# Substitutions in a nanobody against a SWIM-type domain protein

The target is a SWIM-type domain-containing protein from Sulfolobaceae.

Target sequence: MYPYLIGVSKNTYYFIVESERNPLESYLIRIVYDEKERVINYSCSCKGFAIRGKCKHISIARNKVKFINEKRV

Starting nanobody, numbered sequentially rather than by an antibody scheme: QVQLQESGGGLVQAGGSLRLSCTTSGFTVYNYLMSWFRQAPGEEREFVGAILKGSDNTYYADSVKGRFTISRDNAKNTFYLQMNSLKTEDTAVYYCAAFRPDRYRERLDEYWGQGTQVTVSS

Structures and outcomes are computed, not measured: each effect reflects how a model rates the predicted interface.

## Candidate 1

The binder's Phe99, in CDR3, rests on target Ile6, while its Glu106 grazes target Tyr4. Relative to the starting design, is F99D/E106I predicted to bind more tightly or more loosely?

Result: Far more loosely, by prediction, so the start remains the running best. The model cannot place this variant reliably. Putting a charge against hydrophobic Ile6 is a plausible cause.

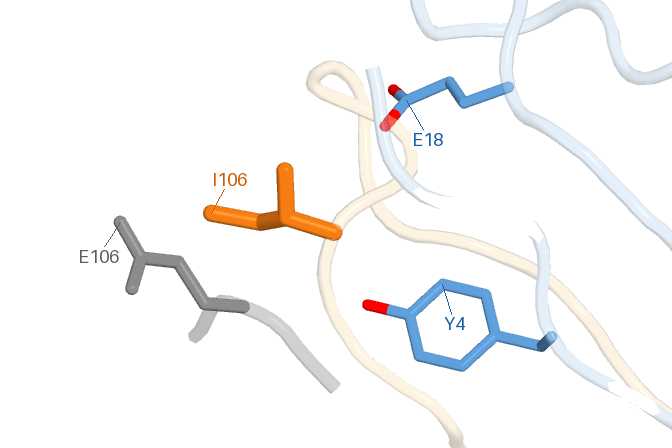
E106I overlaid on the earlier pose, with the old side chain gray, the new one orange, and target Tyr4 and Glu18 blue. Only one of the repeated predictions is pictured each time, with dashes for its possible hydrogen bonds; the text counts only contacts that most of the models share.

## Candidate 2

The binder's Tyr59, in CDR2, lies against target Leu28 and Ser45. Its Glu106 grazes target Tyr4, and its Asp109 has no steady partner. Can I order Y59W/E106R/D109Y without expecting to lose binding?

Result: Yes, binding is predicted to improve, and this becomes the running best. Trp59 keeps both contacts and adds target Arg30, Arg106 meets target Tyr2, and Tyr109 stays unengaged. The broader ring may cover the target's strands better, though no substitution is isolated.

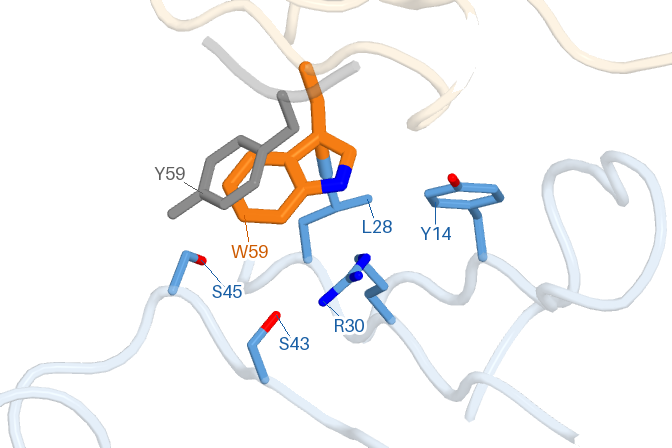
Y59W beside target Leu28, Arg30 and Ser45.

## Candidate 3

Assume F99V/R106F is introduced where the binder's Phe99 and Arg106 touch target Ile6 and Tyr2, respectively. Is binding predicted to drop?

Result: Yes, it is predicted to drop sharply, and the candidate is discarded. The binder shifts, and neither new residue holds a contact. Valine is probably too short to replace the ring against Ile6.

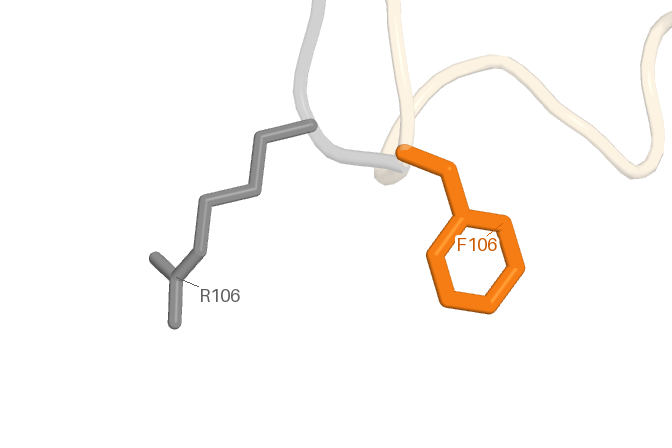
R106F, with the old binder overlaid on the new pose and no target residue close enough to draw.

## Candidate 4

The binder's Leu33, in CDR1, touches target Ile16, its Arg106 touches target Tyr2, and its Glu110 is unengaged. Relative to the running best, is L33V/R106Y/E110S modelled as a tighter or a looser binder?

Result: Looser in the model, so it is set aside. Val33 and Tyr106 keep those partners, but the pose moves. Hydrogen bonds from framework Glu46 to target Ser9 and between the backbones of binder Phe47 and target Val8 disappear, perhaps outweighing gains elsewhere.

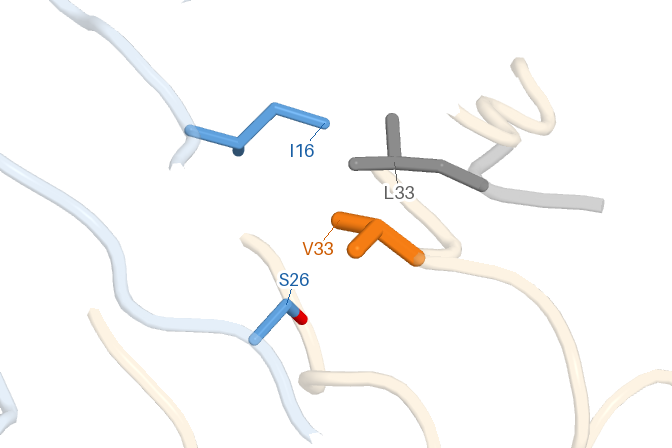
L33V beside target Ile16 and Ser26.

## Candidate 5

The binder's Trp59 covers target Leu28, Arg30 and Ser45, and its Arg106 meets target Tyr2. Can I order W59Y/R106Y without expecting to lose binding?

Result: No, predicted binding drops, and the running best stands. Tyr59 misses Arg30, Tyr106 only brushes target Tyr4, and the backbone bond to target Val8 is lost. Reduced coverage at either position could be responsible.

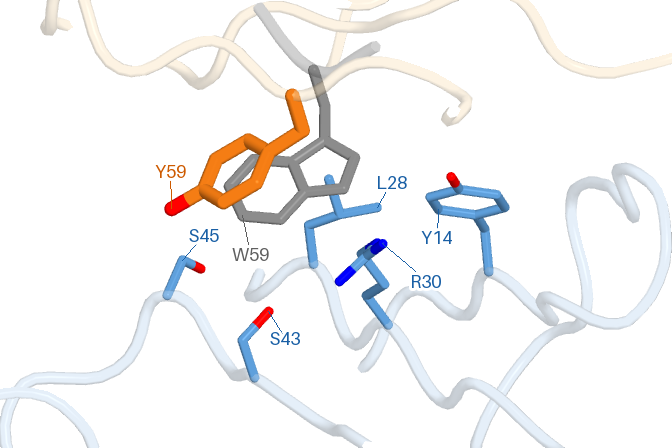
W59Y beside target Leu28, Arg30 and Ser45.

## Candidate 6

Assume L52M/R105T/R106Y is introduced. Of these binder residues, only Arg106 has a steady partner, target Tyr2. Is binding predicted to drop?

Result: Yes, a drop is predicted, and nothing is kept. Met52 reaches target Tyr27 and Leu28, and Tyr106 retains Tyr2, but the framework loses its hydrogen bonds to target Val8 and Ser9. The added CDR2 contacts apparently cannot compensate.

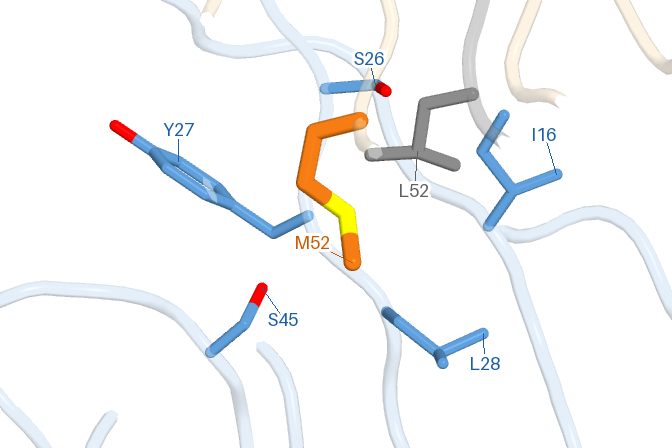
L52M beside target Ser26, Tyr27 and Leu28.

## Candidate 7

The binder's Leu33 sits on target Ile16, while its Arg107 brushes target Tyr4. Against the running best, is L33Y/R107E predicted to be tighter or looser?

Result: Much looser in the prediction, so it is discarded. Tyr33 keeps Ile16 and hydrogen-bonds to target Ser26, while Glu107 still only brushes Tyr4. Framework contacts with target Gly7 and the backbone bond to target Val8 vanish. Those losses may explain the fall, but this pair alone cannot show which substitution causes them.

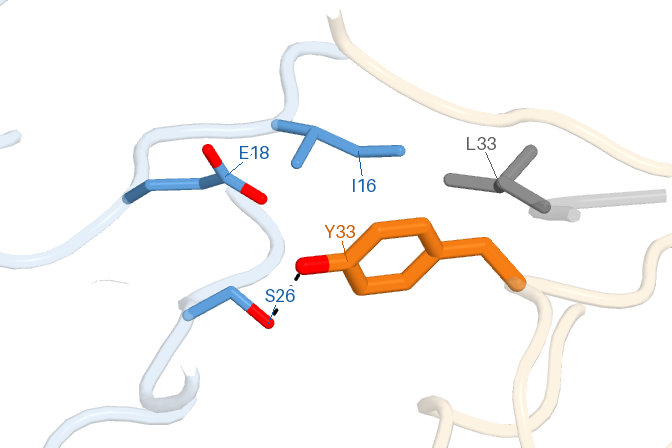
L33Y beside target Ile16, Glu18 and Ser26.

## Candidate 8

The binder's Asp56, in CDR2, has no lasting contact, and its Asp102, in CDR3, skims target Tyr4. Can I order D56E/D102S without expecting to lose binding?

Result: Yes, predicted binding improves, and both substitutions join the running best. Neither gains a contact itself. Elsewhere, binder Glu46 forms a salt bridge with target Lys10, and binder Leu52 and Phe99 reach target Ser26 and Ile16, respectively. The benefit seems indirect, perhaps through how the loops settle.

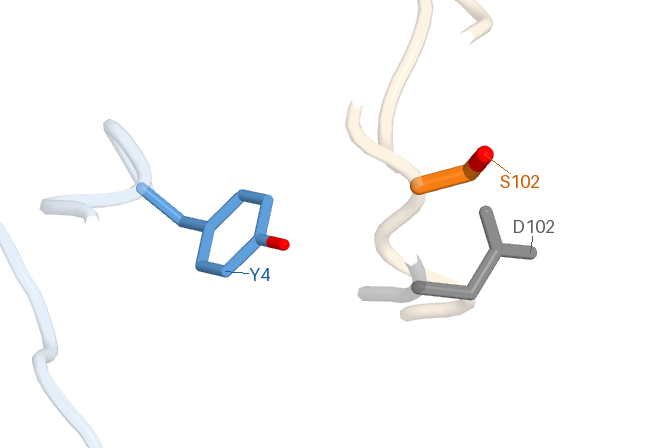
D102S near target Tyr4, with the old binder overlaid on the new pose.

## Candidate 9

Assume R103M/L108F is introduced in CDR3, where Arg103 touches target Tyr2 and Leu108 lies against target Tyr4 and Leu5. Is binding predicted to drop?

Result: Yes, it is predicted to fall, and the running best stays. Met103 has no steady partner, and Phe108 keeps only Tyr4. The rigid ring may fit this strand less well than leucine, although losing Tyr2 could also matter.

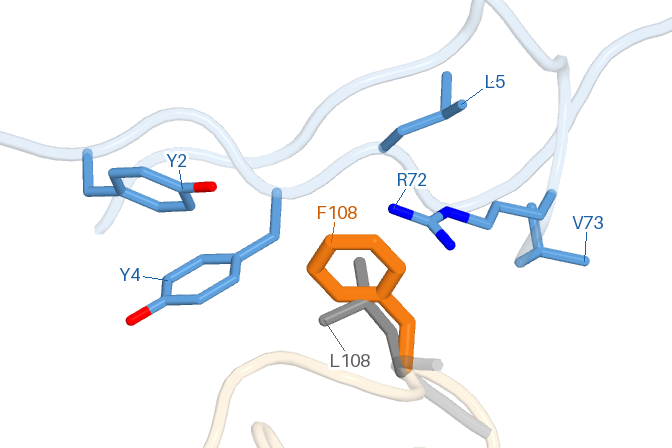
L108F near target Tyr4, Leu5 and Val73.

## Candidate 10

The binder's Trp59 now rests on target Leu28. Its Tyr109 has settled against target Ile6 and Val73, hydrogen-bonding to the Ile6 backbone. Is the double reversion W59Y/Y109D modelled as tighter or looser than the running best?

Result: Looser in the model, so it is not adopted. Tyr59 touches target Leu28 and Ser45, but Asp109 disengages and the binder shifts. A short, charged side chain probably cannot replace a ring between two hydrophobic residues.

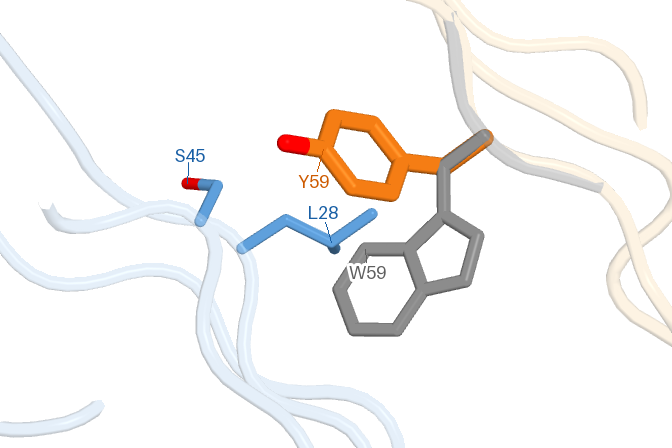
W59Y near target Leu28 and Ser45, with the old binder overlaid on the new pose.

## Candidate 11

The binder's Arg107 skims target Val73, and its Leu108 contacts target Tyr4 and Leu5. Can I order R107F/L108F without expecting to lose binding?

Result: No, binding is expected to drop, and neither is kept. Phe107 merely grazes Leu5, Phe108 holds no contact, and binder Phe99 leaves target Ile16. Extra aromatic bulk seems to fit poorly in this stretch of CDR3.

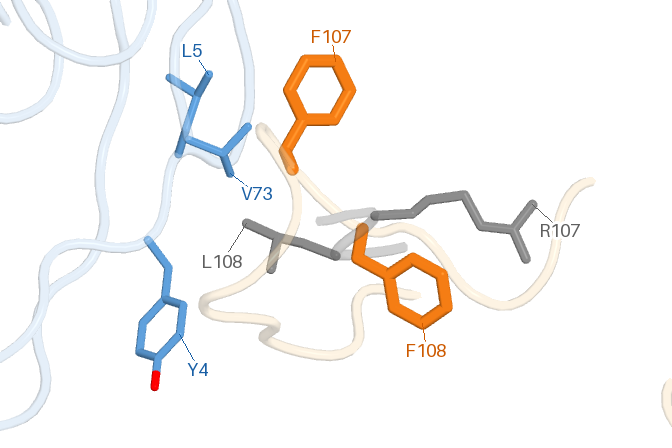
R107F/L108F near target Tyr4, Leu5 and Val73.

## Candidate 12

Assume W59Y/Y109L is introduced where binder Trp59 meets target Leu28 and binder Tyr109 holds target Ile6 and Val73. Is binding predicted to drop?

Result: Yes, a drop is predicted, leaving the running best unchanged. Tyr59 touches target Leu28 and Ser45, but Leu109 finds no partner in the shifted pose. Hydrophobicity alone may not replace tyrosine's reach and hydrogen bond, though the loss of Trp59 confounds the comparison.

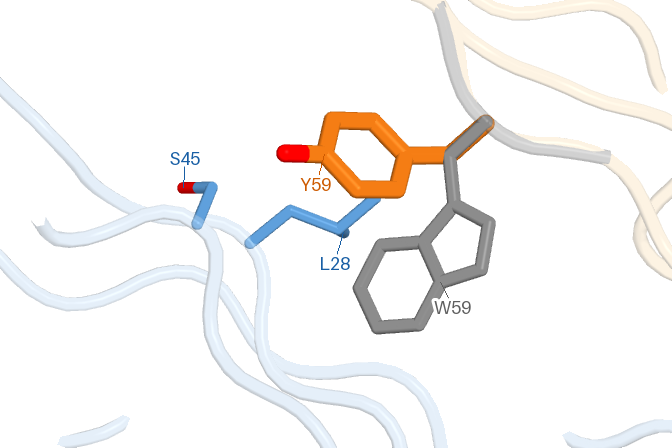
W59Y beside target Leu28 and Ser45, with the old binder overlaid on the new pose.

## Candidate 13

The binder's Lys53, in CDR2, forms a salt bridge with target Glu18, and its Leu108 touches target Tyr4 and Leu5. Is K53R/L108V predicted to be tighter or looser than the running best?

Result: Neither; predicted affinity is about level, and the running best is retained. Arg53 preserves the bridge and hydrogen-bonds to the backbone of target Pro23, while Val108 switches to target Val73. These conservative substitutions appear to balance gains against losses.

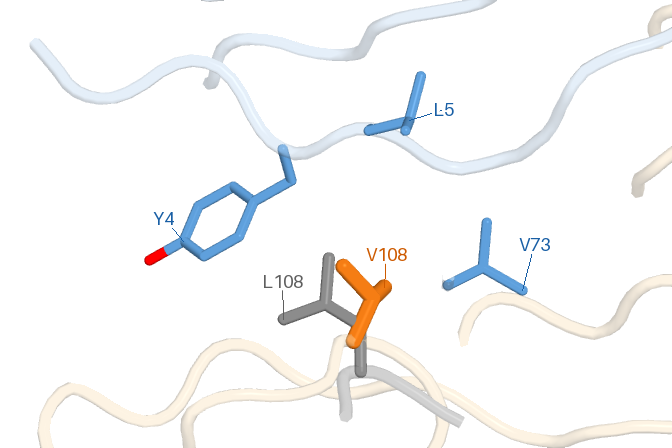
L108V near target Tyr4, Leu5 and Val73.

## Candidate 14

The binder's Leu33 now only grazes target Ile16, and its Tyr104 has no steady partner. Can I order L33Y/Y104L without expecting to lose binding?

Result: Yes, binding is predicted to improve, giving a new running best. Tyr33 lies against Ile16 and hydrogen-bonds to target Glu18 and Ser26, while Leu104 stays unengaged. A ring tipped with a hydroxyl plausibly suits this partly hydrophobic, partly polar patch. That casts suspicion on R107E in candidate 7, although the backgrounds differ.

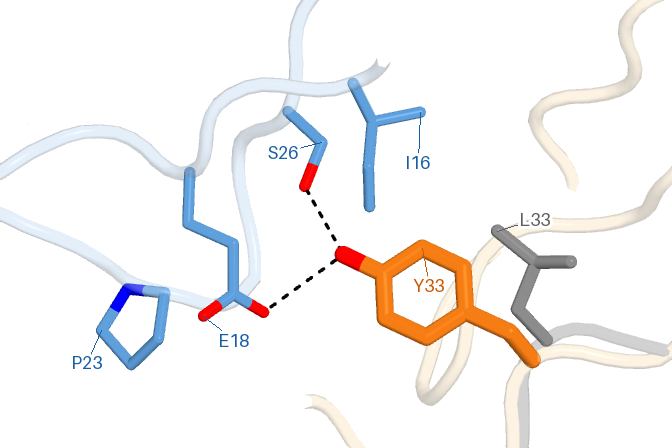
L33Y among target Ile16, Glu18, Pro23 and Ser26.

## Candidate 15

Assume R106H/L108R is introduced where binder Arg106 forms a salt bridge with target Glu70 and binder Leu108 rests on target Tyr4 and Ile6. Is binding predicted to drop?

Result: Yes, it is predicted to weaken, and the pair is discarded. His106 loses the bridge, and Arg108 ends up near target Arg72. Lost attraction and new repulsion between positive charges probably both contribute.

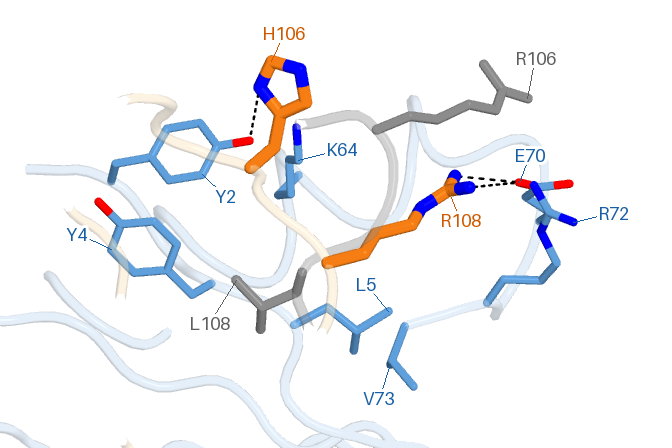
R106H/L108R near target Tyr4, Glu70 and Arg72.

## Candidate 16

The binder's Leu52 touches target Ser26, its Pro101 meets target Tyr4 and Glu18, and its Tyr109 holds target Ile6 and Val73. Is L52S/P101E/Y109F modelled as tighter or looser than the running best?

Result: Far looser in the model, so it is set aside. The binder adopts a different pose, with Glu101 bonding to target Tyr2 and Lys64 while Ser52 and Phe109 disengage. Losing proline's rigidity, tyrosine's hydroxyl or leucine's bulk could each unsettle the original fit.

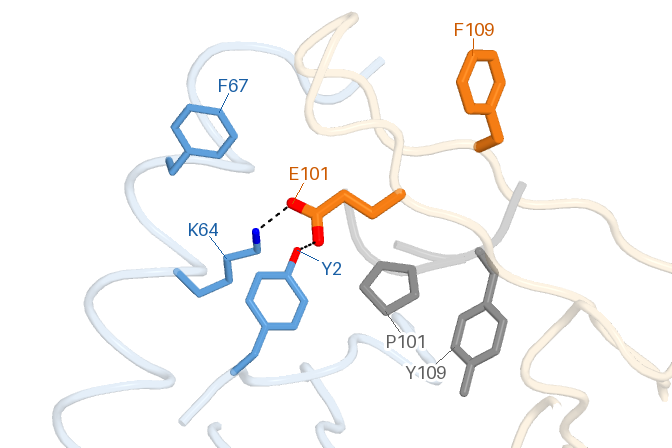
P101E/Y109F with target Tyr2, Lys64 and Phe67, the old binder overlaid on the new pose.

## Candidate 17

The binder's Trp59 covers target Leu28, while its Tyr109 engages target Ile6 and Val73. Can I order W59L/Y109T without expecting to lose binding?

Result: No, predicted binding falls steeply, and the running best stands. Leu59 touches target Tyr14, Leu28 and Arg30, but Thr109 has no partner. The pose slips, breaking hydrogen bonds to target Val8 and Tyr14. One or both aromatic residues may help keep the framework aligned.

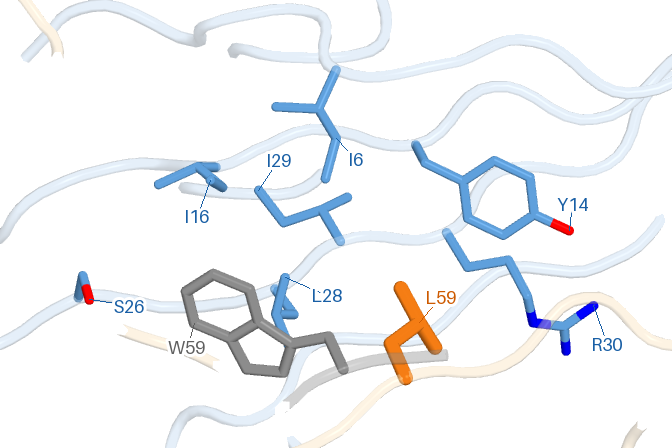
W59L beside target Tyr14, Leu28 and Arg30.

## Candidate 18

Assume W59Y/P101I/Y109L is introduced. Binder Trp59 touches target Leu28, binder Pro101 meets target Tyr4 and Glu18, and binder Tyr109 holds target Ile6 and Val73. Is binding predicted to drop?

Result: Yes, a large drop is predicted, and nothing is kept. Tyr59 adds a hydrogen bond to target Ser45 and Ile101 keeps proline's partners, but Leu109 disengages, and binder Tyr33 and Lys53 lose their bonds to Glu18. The fall exceeds that of candidate 12, suggesting that proline shapes the loop usefully, although the backgrounds differ.

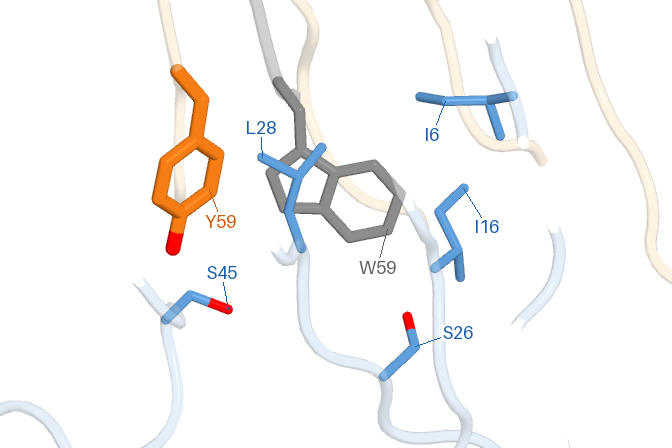
W59Y near target Ser26, Leu28 and Ser45.

## What this target wants from a binder

The best design overall is candidate 14, which carries L33Y/D56E/Y59W/D102S/Y104L/E106R/D109Y. It is predicted to bind far better than the start, with a confidently modelled interface.

Final sequence: QVQLQESGGGLVQAGGSLRLSCTTSGFTVYNYYMSWFRQAPGEEREFVGAILKGSENTWYADSVKGRFTISRDNAKNTFYLQMNSLKTEDTAVYYCAAFRPSRLRRRLYEYWGQGTQVTVSS

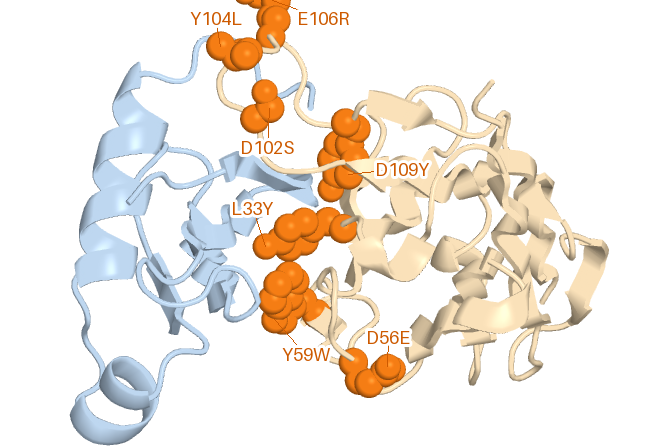
The final complex, with the target pale blue, the binder pale orange and side chains that differ from the start as orange spheres.

The predictions favor a framework seated along the target's strand from Ile6 to Ser9. Binder Phe47 pairs backbones with target Val8, a bond missing from several poorer candidates, and binder Phe37 covers target Gly7 and Val73. The binder's acidic Glu46 and Asp62 pair with target Lys10 and Arg30, respectively.

In the binder's loops, they favor tyrosine at 33 and 109, each combining packing with hydrogen bonding, and tryptophan at 59 over target Leu28. Hydrophobic Phe99, Pro101 and Leu108 of the binder cover the target's Tyr4, Ile6 and Ile16. Positive side chains suit binder position 53, facing target Glu18, and positions 106 and 107, facing target Glu70.

Because substitutions always come in groups, individual preferences remain inferences. With that caution, the predictions argue against small or charged residues at binder position 99, phenylalanine or arginine at 108, charge reversal at 107, and replacing Trp59, Pro101, Arg106 or Tyr109. They also disfavor new loop contacts that come at the expense of the framework's hydrogen bonds.